The target is small ribosomal subunit protein uS7 from Nitratidesulfovibrio vulgaris: MPRKGPVPRREILPDPLYNSRLVARFINRLMYDGKKGAAEKIFYSALDTLAQKTGEEPLKAFEKAIENVKPHLEVKARRVGGATYQVPMEVRPDRQVSLSLRWLIAYSRSRGEKGMVSKLSAELLDAFNNRGGAVKKKEDTHRMAEANKAFAHYRW

The starting design is a helical minibinder of 73 residues: SDEERKKLIEALEIMLSFYKEGAEDFRELLKVMISLLKKGKTEEAKKYKKEYEKKMGEGFKELQKIQAESGKQ

Predicted complex (target, then binder):
């Protein structure tokens, strides 16, 4: 008798407004202390502002901001001979999404605007326009990784 | 070739700009190699890198293998 153990694959439920798992993932990462309602309020308000300022459909503007922040190459620190070195690695697709969400939220929180709605909408708008803190982090990540890759592949 | 040398200098300078703290031995390697390569002393840069590898022993050679293998994936 073949054994199919009950291994539930718990897909995150889509968000209630856009029916999007990506939005749901963002809201979950934005959430403090399990306060999902507060995080939803912040996110949806910021997305409305993003849509108004870009003239784009809210979800499409958000997805473009995410795409501009996704890294494709990064370095991983490795300890070798008592020193730390940066090893270039291609970024797996799910990690690309995870990093983009992490950076957008982190760089939103570090902004100077008053209130999280203003901070998040400003960072999303910058990312939509391929600028801002999260995009700069992606660009720096790529520059470091490409340089390490070129050094490793140089033929002596 | 001069083109390969110039590309390597650029890569080393980028790496050095990101290694601002820690890894002082590696930063020194990068600085010395950049200086030698800018003077056209490619064989001296190669020799210096090999001496650095000898000092660091198996650790540096393993790093090069890991970096080369990562570039194939």
């Amino acid at each position: 008798m073949p054994r199919k153990g009950p291994v539930p694959r718990r897909e995150i439920l889509p968000d209630p407004l856009y029916n999007s798992r990506l939005v749901a993932r963002f809201i979950n990462r934005l959430m403090y202390d399990g306060k999902k309602g507060a995080a939803e309020k912040i996110f949806y308000s910021a997305l409305d502002t993003l849509a108004q300022k870009t003239g784009e459909e809210p979800l499409k503007a958000f997805e473009k901001a995410i795409e501009n922040v996704k890294p494709h190459l990064e370095v991983k620190a490795r300890r070798v001979g008592g020193a730390t070195y940066q090893v270039p690695m291609e970024v797996r697709p799910d990690r690309q999404v995870s990093l983009s969400l992490r950076w957008l939220i982190a760089y939103s929180r570090s902004r100077g605007e008053k209130g999280m709605v203003s901070k998040l909408s400003a960072e999303l708008l910058d990312a939509f326009n391929n600028r801002g803190g999260a995009v700069k982090k992606k660009e720096d990540t790529h520059r470091m990784a490409e340089a390490n890759k070129a050094f490793a592949h140089y033929r002596w | 070739s001069d083109e390969e040398r110039k590309k390597l200098i650029e890569a080393l300078e980028i790496m050095l700009s990101f290694y601002k703290e820690g890894a002082e031995d590696f930063r020194e390697l990068l600085k010395v190699m950049i200086s030698l390569l800018k003077k056209g002393k490619t064989e001296e840069a190669k020799k210096y890198k090999k001496e650095y590898e000898k000092k660091m022993g198996e650790g540096f050679k393993e790093l090069q293998k890991i970096q080369a293998e990562s570039g194939k994936q």

The site lies toward the target's C-terminal end. It takes in strand residues from Arg78 to Glu90, a helical stretch from Asp140 to His153, and the tail of Tyr154, Arg155 and Trp156. Every structure and binding effect described here is computed, not measured.

Each variant is compared with its parent, the best design so far. The first parent is the starting design, which cannot be placed on the target with confidence, so its residues have no dependable contacts.

## Positions 26 and 71

The binder's phenylalanine 26, in helix 2, goes to valine, and glycine 71, in the end loop, to asparagine. Against the parent, predicted binding is equivalent. Neither the smaller hydrophobe nor the less flexible loop residue settles the pose, and the parent stays.

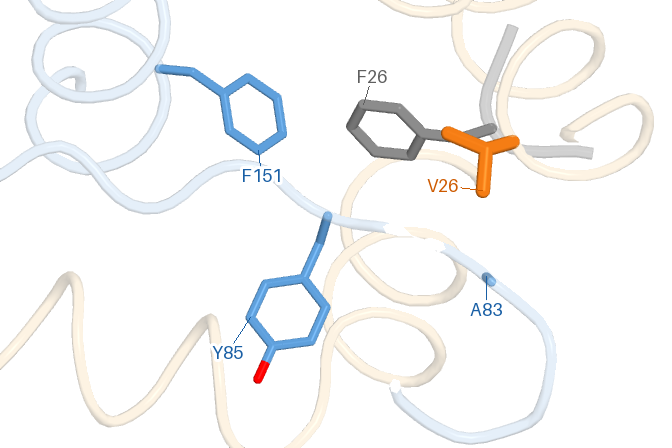
Phenylalanine 26 to valine near the target's Ala83, Tyr85 and Phe151, with the old side chain gray, the new one orange and target residues blue. Here and below, any dashes link polar atoms that lie close in one sampled model; the text follows the consensus of the predictions, so the two can differ.

## Positions 15 and 56

This variant changes methionine 15 to tryptophan in helix 1 and methionine 56 to valine in helix 3. In silico, affinity declines relative to the parent. The pose remains uncertain. A bulky ring may be hard to accommodate, and valine is a poorer helix former than methionine, but the two effects cannot be separated.

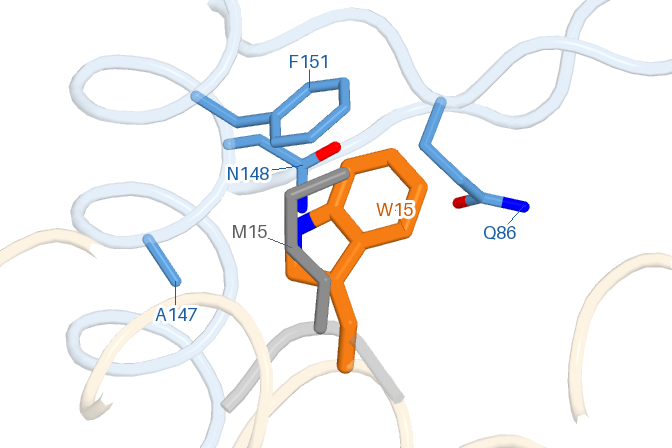
Methionine 15 to tryptophan, with the target's Gln86, Ala147, Asn148 and Phe151.

## Position 46

When lysine 46 to serine is introduced into helix 3, predicted binding is essentially unchanged. Removing the long, positive side chain leaves the binder as hard to place as before, and the substitution is dropped.

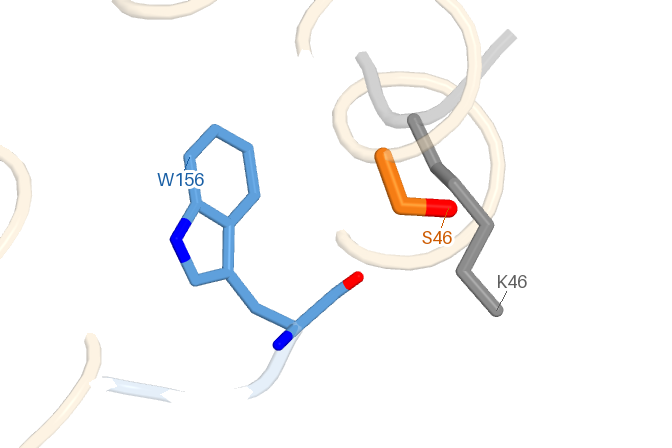
Lysine 46 to serine beside the target's Trp156.

## Position 23

Alanine 23 sits in the loop between the binder's first two helices. After a change to threonine, modelled binding stays about the same. The added hydroxyl and methyl groups bring no reliable pose.

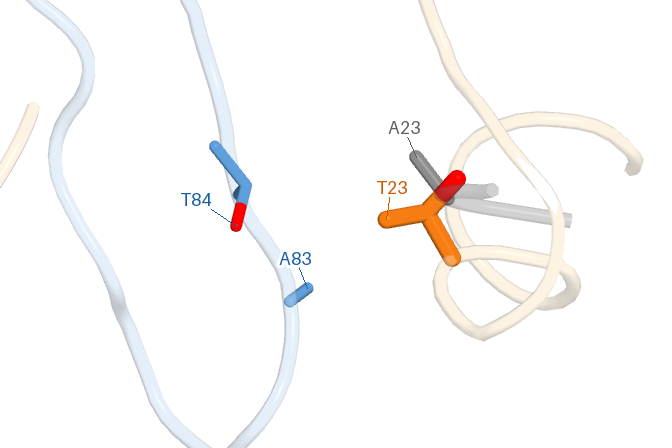
Alanine 23 to threonine, with the target's Ala83 and Thr84.

## Position 59

Glycine 59 to isoleucine adds a branched hydrophobe to helix 4. Compared with the parent, the variant is predicted to be weaker. The new bulk might crowd the binder's own helices, though there are no trustworthy contacts to check this against.

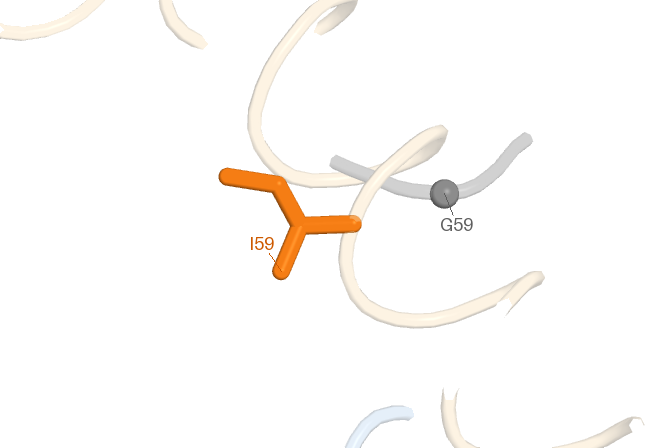
Glycine 59 to isoleucine, with the old binder overlaid on the new pose and no target residue near enough to draw.

## Positions 8 and 33

Here leucine 8, in helix 1, goes to tyrosine, and methionine 33, in helix 2, to valine. Computed affinity falls below the parent's. Both substitutions reshape hydrophobic side chains and could disturb packing, but the pose is unresolved and neither can be singled out.

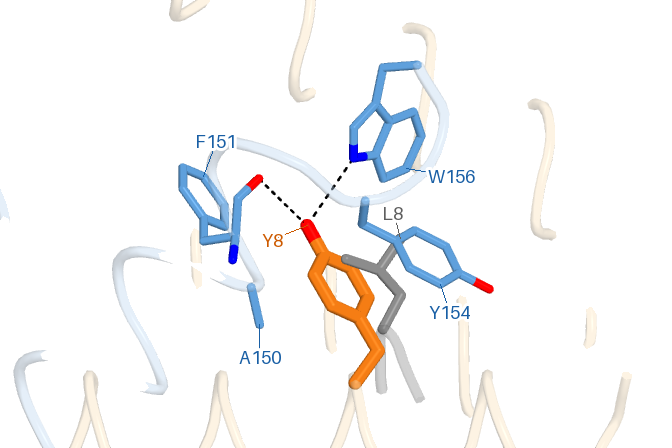
Leucine 8 to tyrosine, with the target's Ala150, Phe151, Tyr154 and Trp156.

## Position 70

When serine 70 to tyrosine is introduced into the binder's end loop, predicted binding weakens. A small polar residue may suit this loop better than a large ring, although no firm contacts support that reading.

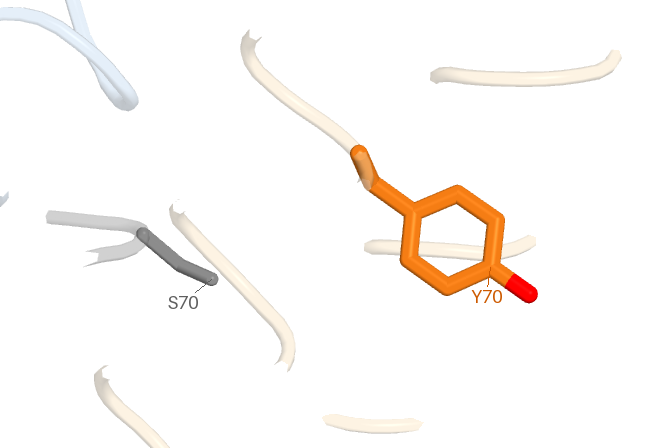
Serine 70 to tyrosine, with the old binder superposed on the new pose and no target residue within drawing range.

## Position 45

Alanine 45 to glutamate puts a negative charge into helix 3. Modelled binding after this substitution is reduced. The binder still has no settled position, so the cause is unclear.

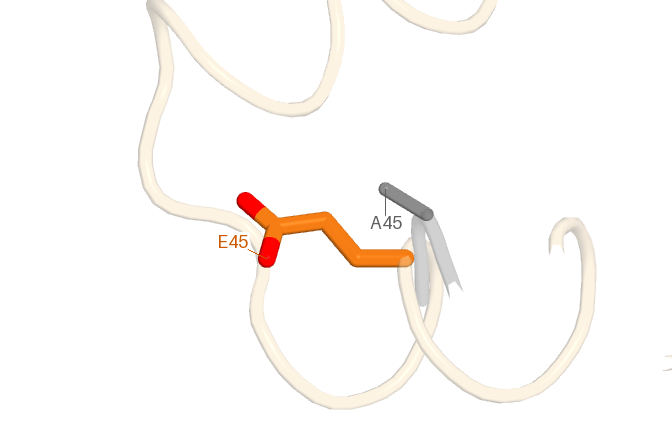
Alanine 45 to glutamate, with the old binder laid over the new pose and no target residue close enough to show.

## Position 18

Phenylalanine 18 to leucine trades an aromatic side chain in helix 1 for an aliphatic one. Against the parent, the prediction is a tie. This model does place Leu18 against the target's Met144, a natural hydrophobic pairing, but the contact brings no clear advantage and the starting design remains the parent.

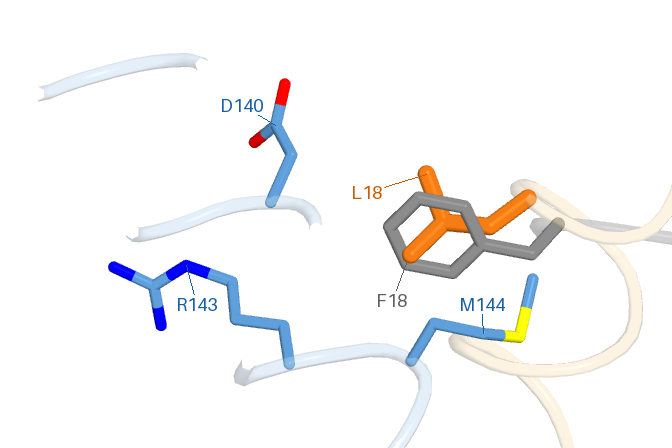
Phenylalanine 18 to leucine, with the target's Asp140, Arg143 and Met144.

## Positions 15 and 46

The binder's methionine 15 goes to arginine in helix 1, and lysine 46 to tryptophan in helix 3. In silico, affinity declines, and the pose is again uncertain. Both variants that replace Met15 fare worse, which suggests that its flexible, uncharged side chain is useful. Each carries a second substitution, however, so the case is not proven.

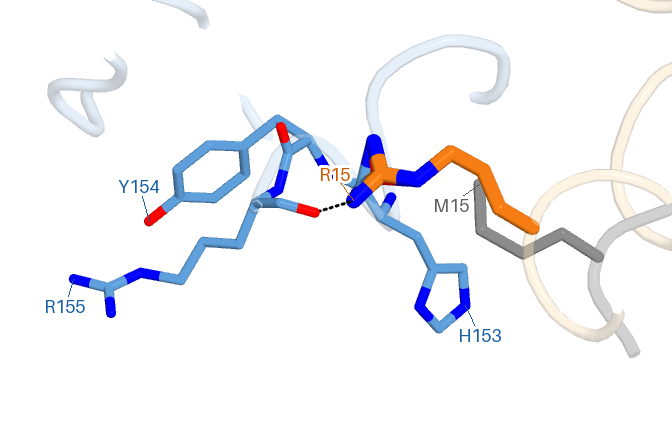
Methionine 15 to arginine, with the old binder overlaid on the new pose and the target's His153, Tyr154 and Arg155 drawn.

## Position 46, with glutamate

When lysine 46 to glutamate reverses the charge at this helix 3 position, predicted binding is essentially unchanged. Together with the serine variant, this suggests that the charge here matters little while the binder lacks a defined pose.

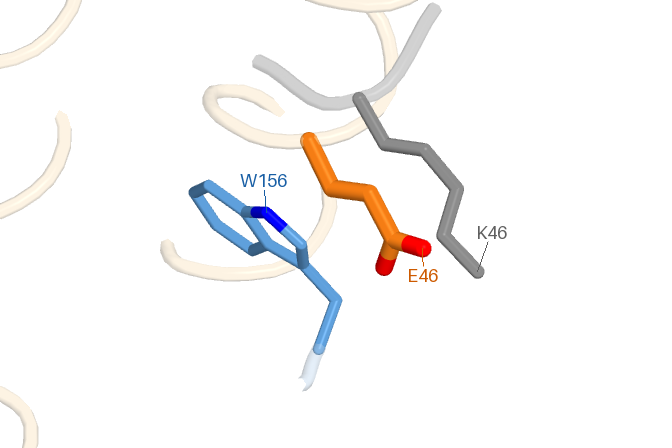
Lysine 46 to glutamate beside the target's Trp156.

## Positions 11 and 14

Alanine 11 to leucine and isoleucine 14 to phenylalanine enlarge neighboring side chains on helix 1. Modelled binding after the pair is about the same. The extra hydrophobic surface does not anchor the binder, and neither substitution is kept.

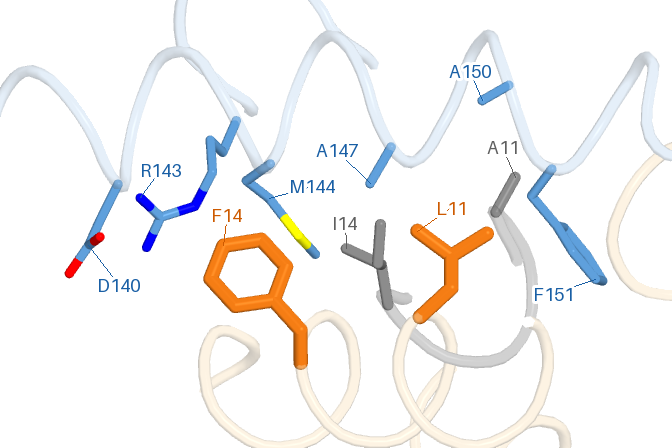
Alanine 11 to leucine and isoleucine 14 to phenylalanine, with target residues including Arg143, Met144, Ala147 and Phe151.

## Positions 49 and 67

This variant changes lysine 49 to tyrosine in helix 3 and glutamine 67 to methionine in helix 4. Neither old residue has a dependable contact. Against the parent, predicted binding is far stronger.

The binder now has a defined position. Its Tyr49 rests against the target's Phe151 and Trp156, while its Met67 lies against the target's Val87, Pro88 and Asn148. An aromatic ring is a good partner for other rings, and methionine can bend to fit a largely nonpolar patch. The likely explanation is that these side chains bury hydrophobic surface better than lysine and glutamine do, in separate parts of the site. They arrive together, so the credit cannot be divided. Both are carried forward in the new parent.

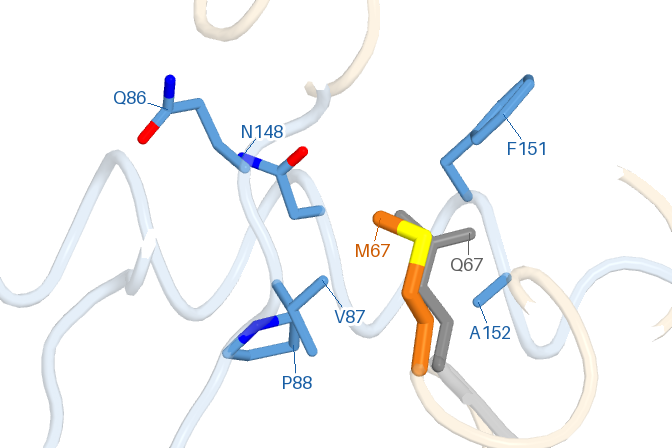
Glutamine 67 to methionine, with target residues including Val87, Pro88, Asn148 and Ala152.

## Positions 14 and 18

In helix 1, isoleucine 14 goes to glutamate and phenylalanine 18 to tyrosine. In the parent, Ile14 lies against the target's Arg143 and Ala147, and Phe18 against its Asp140 and Met144. In silico, affinity declines relative to the parent.

Glu14 keeps the same neighbors and forms a salt bridge with Arg143. Tyr18 holds on to Met144 but loses Asp140, and elsewhere the binder's Lys46 meets the target's Tyr154. The salt bridge looks attractive, yet both substitutions add polarity next to nonpolar target side chains, and the cost of shedding water may outweigh the gain. Either could be responsible, and both are dropped.

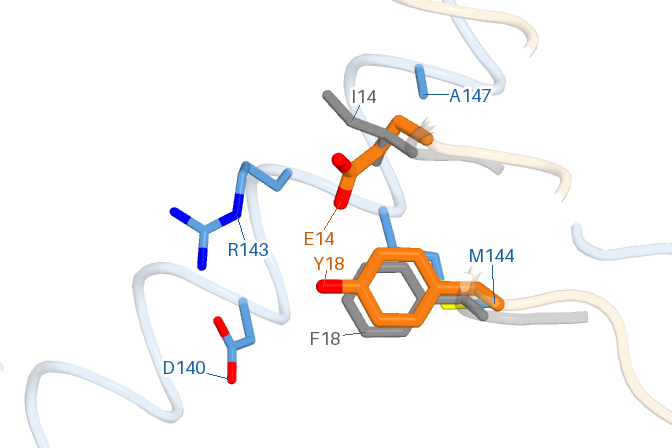
Isoleucine 14 to glutamate and phenylalanine 18 to tyrosine, with the target's Asp140, Arg143, Met144 and Ala147.

## Positions 25 and 56

Aspartate 25 to glutamate changes a helix 2 residue with no lasting target contact. It comes with methionine 56 to glutamine in helix 3, where the methionine only grazes the target's Val80, Gly81, Ala83 and Tyr85. When the two are introduced into the parent, predicted binding improves.

Glu25 stays clear of the target, Gln56 just brushes Tyr85, and the binder's Lys46 gains contact with the target's Tyr154. That last contact also appears in the preceding, weaker variant, so it is a poor explanation on its own. Glutamate favors helices more than aspartate does, and glutamine may suit a partly exposed position. Both reasons are conjecture, and the pair is carried forward together.

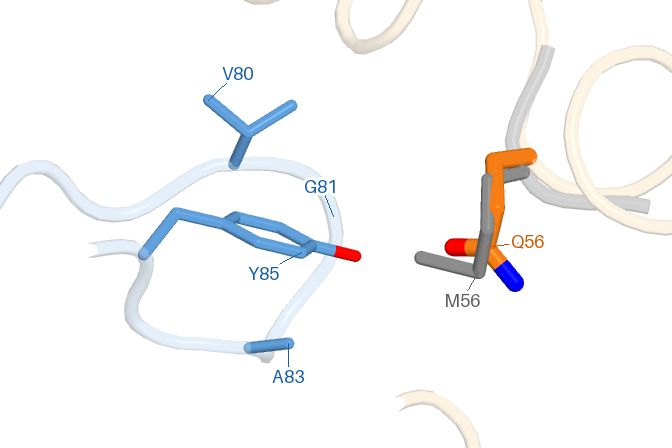
Methionine 56 to glutamine, with the target's Val80, Gly81, Ala83 and Tyr85.

## Position 53

Glutamate 53 to alanine shortens a helix 3 residue that makes no consistent contact with the target. Modelled binding after this substitution is improved, and the variant becomes the parent.

Ala53 does not engage the target either, but the interface shifts elsewhere. The binder's Ile14 gains packing against Arg143, and the backbone of its Ser70 forms a hydrogen bond to His153. Meanwhile, binder residues Tyr19 and Met67 lose, respectively, a hydrogen bond and packing with the target's Asn148, and Lys50 no longer packs against the target's Trp156. The benefit appears to be indirect, perhaps because alanine steadies the helix or lets the binder settle a little differently.

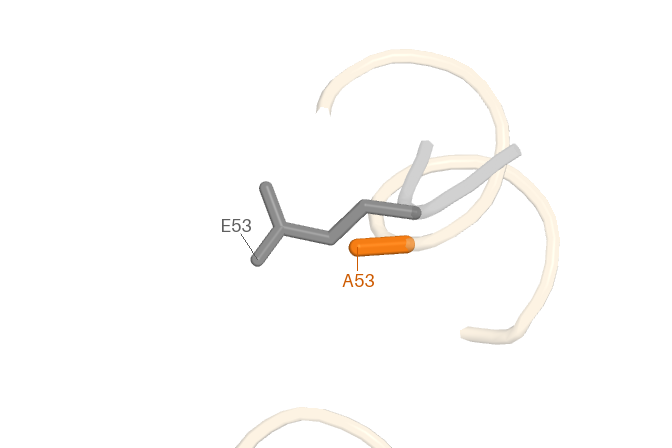
Glutamate 53 to alanine, with no target residue near enough to draw.

## Positions 52 and 66

Tyrosine 52 goes to threonine in helix 3, and isoleucine 66 to asparagine in helix 4. In the parent, Tyr52 hydrogen bonds to the target's Tyr85, while Ile66 lightly brushes its Arg78 and Val87. Against the parent, predicted binding is far weaker.

Neither new residue keeps a steady hold on the target. Other contacts disappear too: binder Lys46 with Tyr154, binder Leu63 with Arg78, and the backbone hydrogen bond from binder Ala68 to His153. Threonine has a hydroxyl but is probably too short to reach Tyr85, and both new residues are relatively poor helix formers. The scattered losses suggest a general loosening, though neither substitution is tested alone. The parent stays.

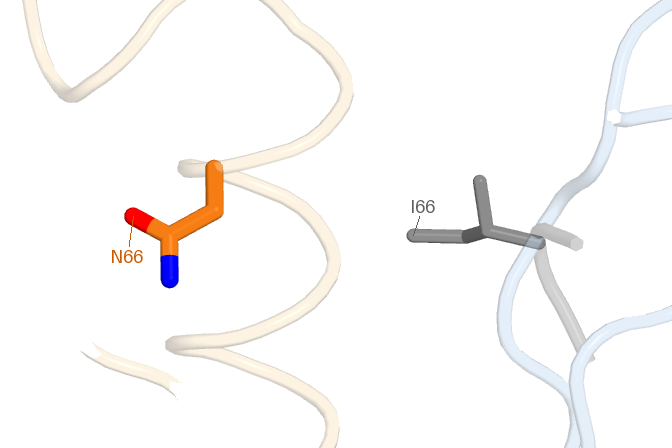
Isoleucine 66 to asparagine, with the old binder overlaid on the new pose and no target residue close enough to show.

## What the target favors

The best design overall is the Ala53 variant, which also carries Glu25, Tyr49, Gln56 and Met67. It has a confidently modelled interface and is predicted to bind far better than the starting design.

Its sequence is: SDEERKKLIEALEIMLSFYKEGAEEFRELLKVMISLLKKGKTEEAKKYYKEYAKKQGEGFKELQKIMAESGKQ

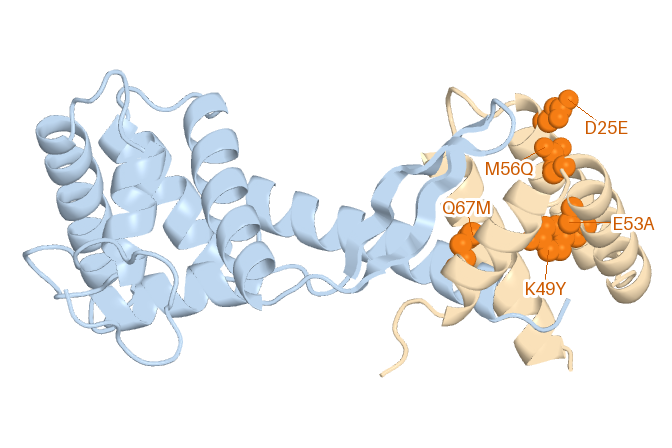
The whole final complex, with the target pale blue, the binder pale orange and the side chains that differ from the start as orange spheres.

The predictions favor broad hydrophobic coverage of this site. The largest gain comes with an aromatic residue at binder position 49, against the target's Phe151 and Trp156, together with a flexible hydrophobe at 67, which in the final model touches Val87, Pro88 and Ala152. The binder's Leu8, Leu12, Met33 and Lys46 add to the packing around the target's aromatic Phe151, Tyr154 and Trp156.

Along the target's helix, the models favor nonpolar side chains from binder helix 1, with Ala11, Ile14 and Met15 around Ala147 and Phe18 against Met144. On the strand, the target's Tyr85 is surrounded by the binder's Tyr19, Phe26, Phe60 and Leu63, and hydrogen bonds to its Tyr52. Binder residues Tyr19, Lys50 and Ser70 hydrogen bond to the target's backbone at Gln86, Trp156 and Pro88, respectively, and the backbones of Ala68 and Ser70 bond to the target's His153. Many of these roles are read from the structure and never tested singly.

At the margins, the predictions favor helix-friendly residues, namely Ala53 and the pairing of Glu25 with Gln56. They argue against making positions 14 and 18 more polar together, even for a salt bridge, and most strongly against replacing Tyr52 and Ile66 together with short polar residues. With less certainty, since these results precede a defined pose, they also discourage replacing Met15, pairing Tyr8 with Val33, placing a charge at 45, or adding bulk at 59 or 70.